# Edits to a helical minibinder against a bacterial glutamyl-tRNA amidotransferase

Target, a bacterial glutamyl-tRNA amidotransferase sequence: MSLKQQITEDMKTAMRAKDGARLGAIRLLLAAIKQREVDERIEVSDTDVIAVIEKMIKQRRDSITQYEAAARQELADAEKFEISVLQAYMPQPMSEAEVAAAIADAIASSGAKSPQEMGKVIALLKPQLAGRADMGKVSALVKAQLSK

Starting binder, 94 residues: SEEEELDDELIRLLAEAASRAAAAIVDAINDSSASEDSAFRFIRSVKHQFQRFFDQILEKFSSTLSPDTKPVLKVRFRNLVQRVFADLIEKLLQ

Computed backbone of the complex, before any changes:
């Protein structure tokens, strides 16, 4: 069963349970998936769904930062709840050792020797690390390795 | 605070207006026999126009808002638009 199908079934379950907060979060996710399908003229893969979820989680973390800075904790807590719903669909994170090994392999495979070639290393890493590692930290590590 | 109460009231009024607009949009799309792709692209366009309109309003009043209120309003309006348009998309899929 695809991730999109699982999310759709979870929406029906939340409706039957009358779980309004969970239903609201799942509805937002399904709408974002549909928007991507229309914008890109595709049917989403599991990888596409993971990318949508990752973006939504990032947006909610940014919202939490703004709400907490303004002492609006009740608004921040609502966002934290939605993150917990979205996070349940994400793949297991990679360990630091697994990330380091993937970076070393990608640098070796690409033949990259300088930071100017970082883009081809990142392109090799993205399919396997997306949703499982912080790509900002990965980019910094790749840049550091290529600057030696 | 008094400013937080105005924030909450403004959000509630905008949510009601946006929900009424979304319902009218669904009715118009269903009556038009537009393709599913065309309807969703129109909805995206309306969503982006609504976001731009709100950004213009917020910028117009930026000098009268406290430093803490403007960032909160920006986030709340963004979230409001996303939730309203998620409901719109769901209704079209029914």

The site was mostly helical, and helix 3 of the binder covered much of it. Binder V72, V75 and R76 gathered around target Y67, while N79 hydrogen-bonded to target Y67 and E79. Further along, binder R83, A86, I89 and E90 met target R27, L28, A31, K34 and E82. Helix 2 lay against target K34, Q35, V38 and D39, and binder D7 and D8 in helix 1 formed salt bridges with R72 in a target loop.

All structures and binding outcomes were computed, and none was tested experimentally. Each mutant was made from, and compared with, the current lead, initially the starting binder.

## The end of helix 3 and target R27

For the D87E/I89D mutant, predicted affinity held roughly steady. Binder D87 had no stable contact, whereas the longer glutamate formed a salt bridge with target R27, which binder A86 now also touched. Aspartate at 89 gave up the isoleucine's packing against target A31 and K34 and only grazed A31. The gain and loss may have offset each other.

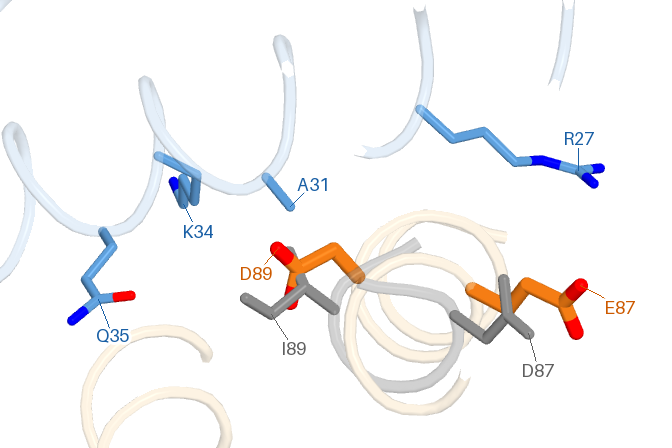
Binder edits I89D and D87E near target R27, A31, K34 and Q35, with old side chains gray, new ones orange and target residues blue. Only one of the repeated predictions is pictured each time, with dashes for its possible hydrogen bonds; the text counts only contacts that most of the models share.

Modelled binding after D68F and E90W was essentially unchanged. Binder D68 had only brushed target A70, while the phenylalanine rested on A69 and A70. Tryptophan at 90 lost the salt bridge to target R27 but packed against M11, R27 and L30 and hydrogen-bonded to the R27 backbone. The added nonpolar contact brought no net benefit.

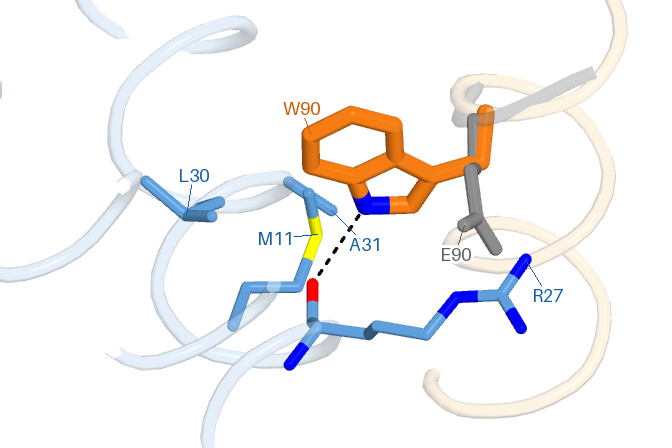
Binder edit E90W with target M11, R27, L30 and A31.

The prediction for R76E with E90Y flagged a loss of affinity. Binder R76 had lain against target Y67 and L75, close to the like charge of R72. Glutamate hydrogen-bonded to Y67 but left L75, and the bridge from binder D7 to target R72 disappeared. Tyrosine at 90 packed on target M11, M15 and R27, while binder D87 took over the salt bridge to R27. Since another aromatic had been tolerated at 90, position 76 was the likelier cause.

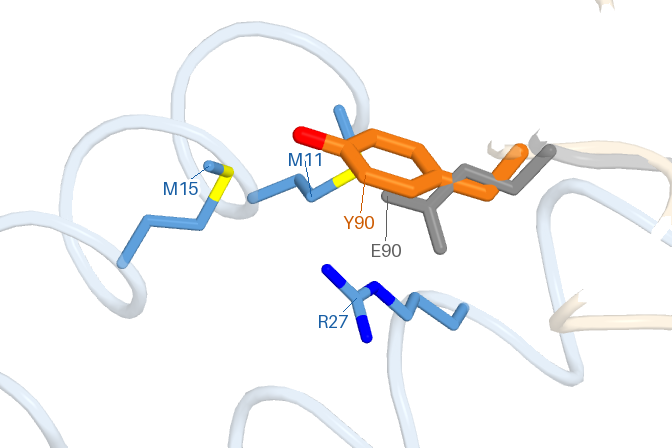
Binder edit E90Y with target M11, M15 and R27.

## The binder's basic residues in helices 2 and 3

With R41S and R76M, computed affinity fell below that of the current lead. Serine removed binder R41 from the vicinity of the target's own R41 and made no stable contact. Methionine kept the packing on target Y67 and L75, and binder R78 gained a salt bridge to target D62, but binder D7 again lost target R72. Relieving two apparent charge repulsions thus did not help, and packing alone may not have replaced the arginine at 76.

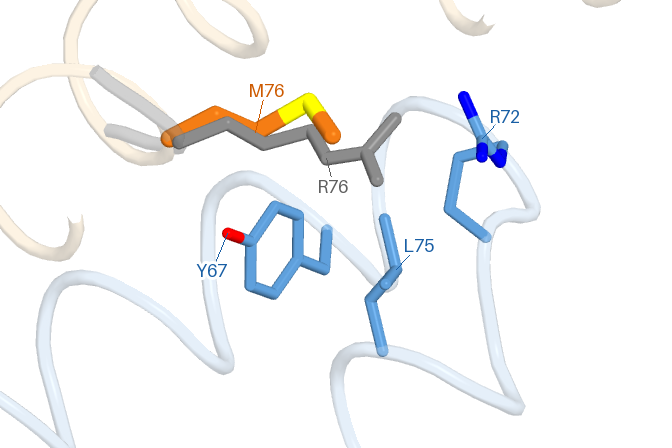
Binder edit R76M with target Y67, R72 and L75.

The K47P/R78M form was predicted to perform worse than the current lead. Binder K47 had lightly touched target Q35, and R78 had hydrogen-bonded to target S63; neither replacement held a contact. Proline lacks the backbone NH needed for helical hydrogen bonding, so disruption of helix 2 may have mattered as much as the lost side-chain bond, or more.

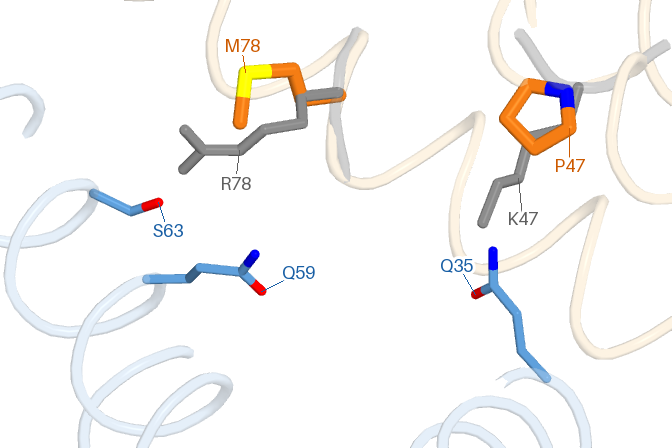
Binder edits R78M and K47P with target Q35, Q59 and S63.

With R83T and A86G, the binder appeared in the model to bind less tightly. Binder R83 had formed a salt bridge with target E82, near R60, and both R83 and A86 had packed on target L28. The smaller replacements barely reached that leucine, and the bridge was gone. Glycine also tends to destabilize helices, so weaker packing and a looser helix 3 were both plausible causes.

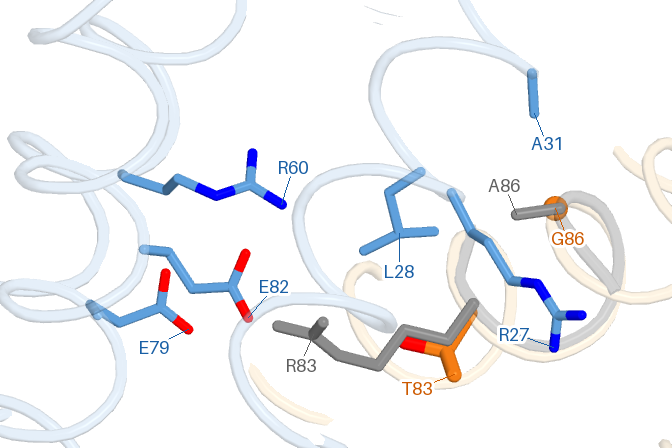
Binder edits R83T and A86G with target R27, L28, A31, R60, E79 and E82.

For the R76W/D87E mutant, predicted affinity declined. Despite its bulk, tryptophan only skimmed target Y67 and lost L75, and binder D7 and D8 both parted from target R72. Position 87 had no stable contact before or after. Because D87E had been tolerated earlier, a poor fit of the rigid ring at 76 seemed the better explanation.

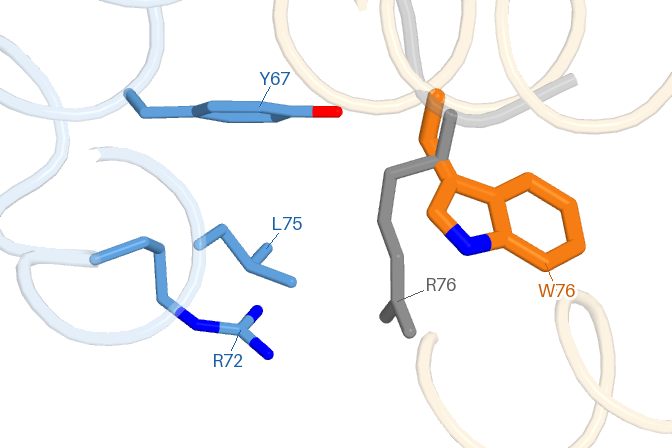
Binder edit R76W with target Y67, R72 and L75.

Computed binding after R41N and D87A stayed about the same. Asparagine removed the like-charge approach to target R41 without forming a contact, and position 87 remained unengaged. Binder F40 gained packing on target Q35, while binder R44 lost its packing on target D39. Neither original side chain seemed essential.

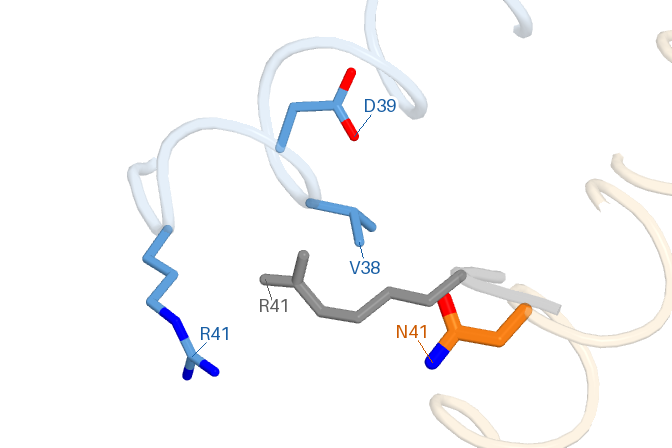
Binder edit R41N with target V38, D39 and R41.

The prediction for R78Y with R83P flagged a large loss of affinity. The mutant could not be placed on the target with confidence, so no new contacts could be assigned. The arginines had supplied a hydrogen bond to target S63, packing on L28 and a salt bridge to E82. A proline within the main binding helix probably distorted it, although the tyrosine's share could not be separated.

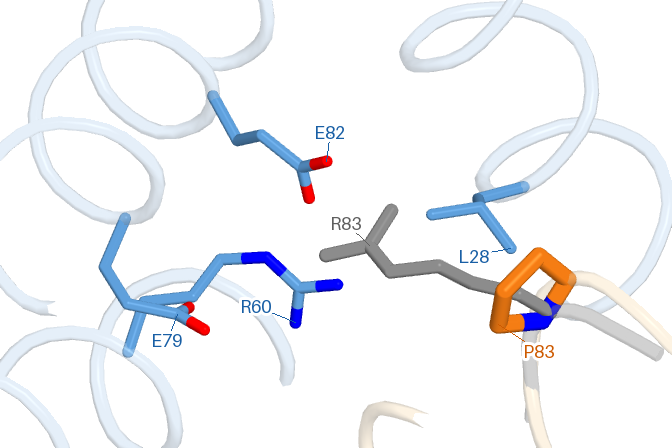
Binder edit R83P with target L28, R60, E79 and E82.

## The flanking contacts of helices 1 and 2

With E4L and R41Y, modelled affinity stayed near that of the current lead. Leucine at 4 lay against target R72, as the glutamate had. Tyrosine replaced the like-charge pairing at 41 with packing on target V38 and hydrogen bonds to the V38 backbone and target R41. Binder P71 also met target Q66. These favorable-looking contacts did not explain the flat result.

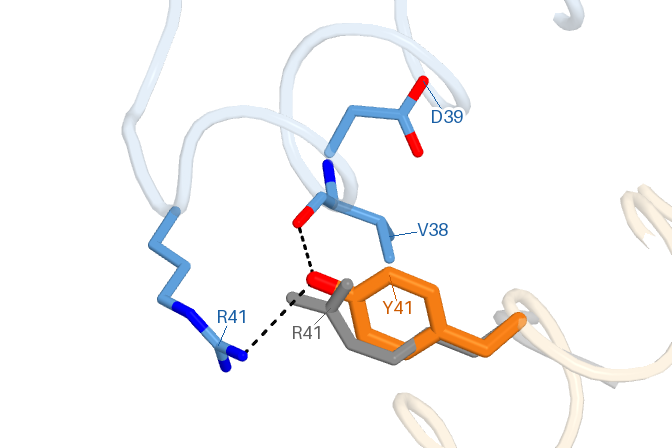
Binder edit R41Y with target V38, D39 and R41.

The D8T/R41I form fared worse than the current lead in predicted binding. Threonine, short and uncharged, lost the salt bridge that binder D8 had made with target R72. Isoleucine at 41 packed on target V38 and removed the like-charge contact. As position 41 had accepted asparagine and tyrosine, the change at 8 was the more suspect, though it was not isolated.

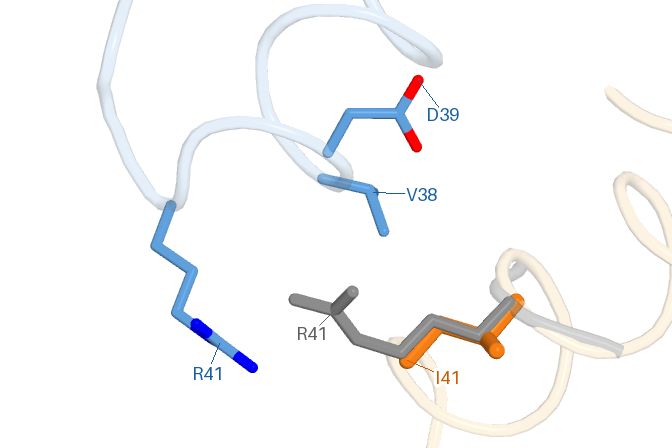
Binder edit R41I with target V38, D39 and R41.

## The middle of helix 3

With N79K and D87E, the binder was predicted to bind more tightly. Binder N79 had hydrogen-bonded to target Y67 and E79. Lysine instead formed salt bridges with target E79 and E82, despite coming close to target R60. A long, positive side chain suited these glutamates, which lie about one helical turn apart. E87 made no stable contact and had accompanied no gain before, so the lysine was the likely source, though it was never tested alone. This mutant became the current lead, and both edits were carried forward.

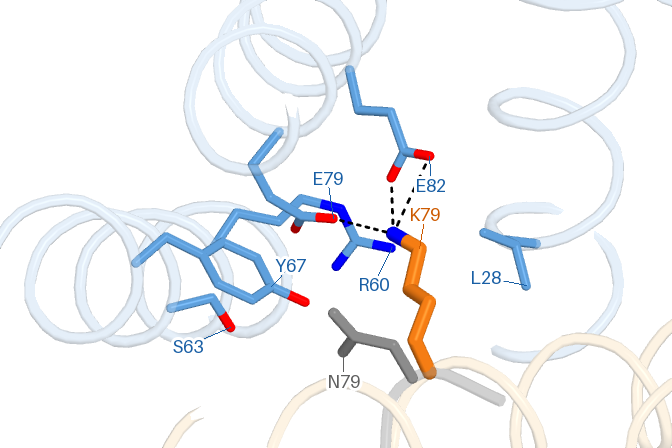
Binder edit N79K with target L28, R60, S63, Y67, E79 and E82.

For the V75Q/R78L mutant, computed affinity held about level. Glutamine kept the valine's packing on target S63, Q66 and Y67 and added a hydrogen bond to S63. Leucine lost the arginine's bond to that serine and scarcely touched target Q59. Binder Q82 lost its hydrogen bond to Q59, and binder I89 its packing on target A31. The glutamine may have compensated by taking over at S63.

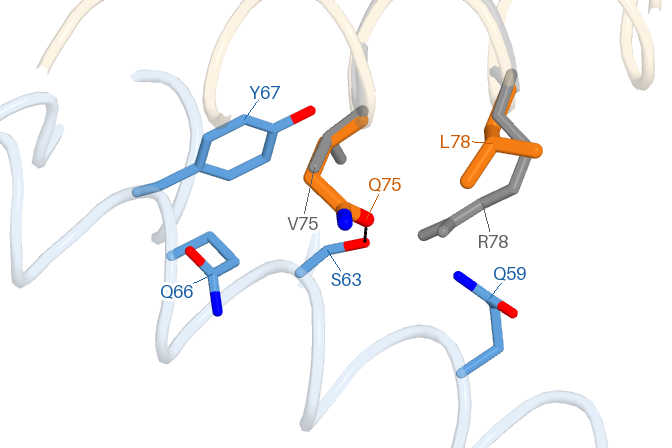
Binder edits V75Q and R78L with target Q59, S63, Q66 and Y67.

Predicted binding after D37E and R83Y was much as before. Binder D37 had grazed target V38, whereas the longer glutamate reached target R41 in a salt bridge. Binder R83 only lightly touched target L28 in this comparison, while tyrosine packed on it and hydrogen-bonded to target E82. Binder E36 gained a bridge to target K34, and binder Q82 lost its bond to target Q59. Position 83 could therefore do without a positive charge, at least alongside K79.

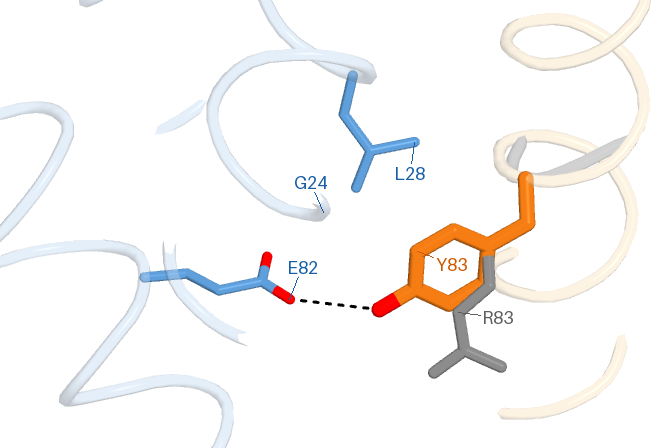
Binder edit R83Y with target G24, L28 and E82.

## Helix 1 and the region around target R72

The prediction for D7L with D31K flagged a gain in affinity. Leucine gave up the salt bridge from binder D7 to target R72, and binder E4 also left that arginine. Position 31 had no stable target contact as either aspartate or lysine. The contacts did not account for the gain. Both edits made the acidic helix 1 less negative and replaced aspartate with better helix formers, which may have stabilized the binder. This mutant became the current lead, with both edits kept.

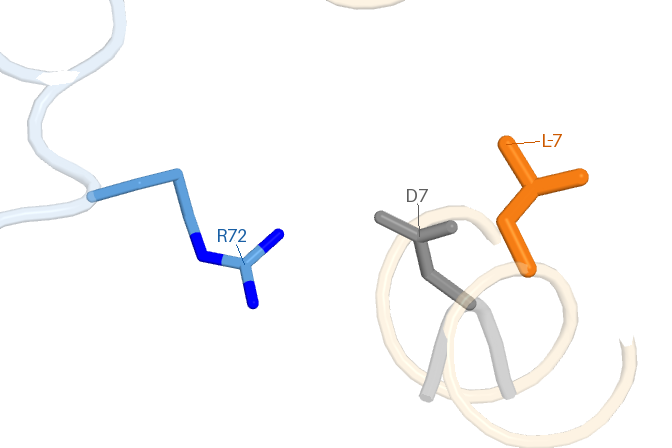
Binder edit D7L with target R72.

With D8E and V75A, modelled affinity remained close to that of the current lead. Glutamate kept the charge at 8 but lost the bridge to target R72, and alanine retained only Y67 of the valine's packing on target S63, Q66 and Y67. Binder K47 and F85 left target Q35. Meanwhile, binder E36 bridged to target K34, and binder R41 packed on target V38 and hydrogen-bonded to its backbone, perhaps offsetting the losses. Neither edit was kept.

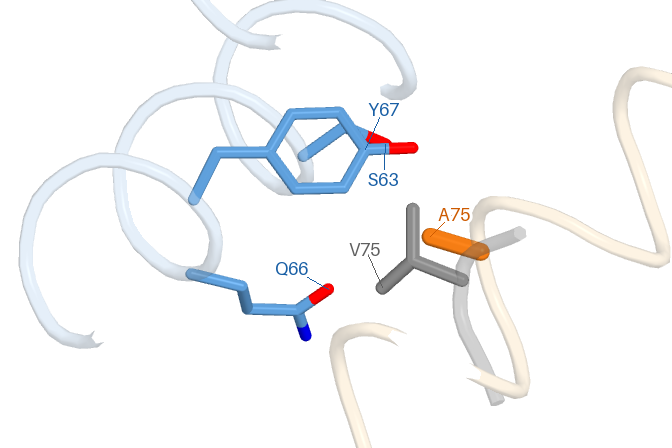
Binder edit V75A with target S63, Q66 and Y67.

## The resulting interface

The best design overall carried D7L, D31K, N79K and D87E. It had a confidently modelled interface and better predicted binding than the starting binder.

Final binder: SEEEELLDELIRLLAEAASRAAAAIVDAINKSSASEDSAFRFIRSVKHQFQRFFDQILEKFSSTLSPDTKPVLKVRFRKLVQRVFAELIEKLLQ

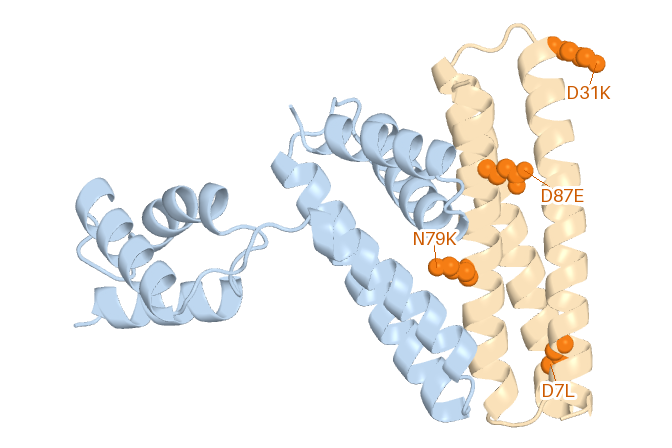
The final complex, with the target pale blue, the binder pale orange and side chains that differ from the start shown as orange spheres.

The predictions favored an intact helix 3 with a long, positive side chain at binder 79, facing target E79 and E82. They also favored arginine at 76, against target Y67 and L75, since mutants with glutamate, methionine or tryptophan there all did worse. Binder V72 and V75 completed the packing around target Y67, though 75 accepted glutamine or alanine. Near target L28, a long residue at 83, arginine or tyrosine, and alanine at 86 were preferred to the smaller threonine and glycine pair.

The periphery was more permissive. Binder F40 and R44 anchored helix 2 on target K34, V38 and D39, while position 41 tolerated several side chains and 90 accepted glutamate or tryptophan beside target R27. An acid at 8 seemed worth keeping, although its bridge to target R72 was not essential, and the acid at 7 was dispensable. Because edits came in pairs, these assignments remained inferences. The predictions argued against proline or glycine in the binding helices, and showed no clear reward for simply adding peripheral contacts or removing nearby like charges.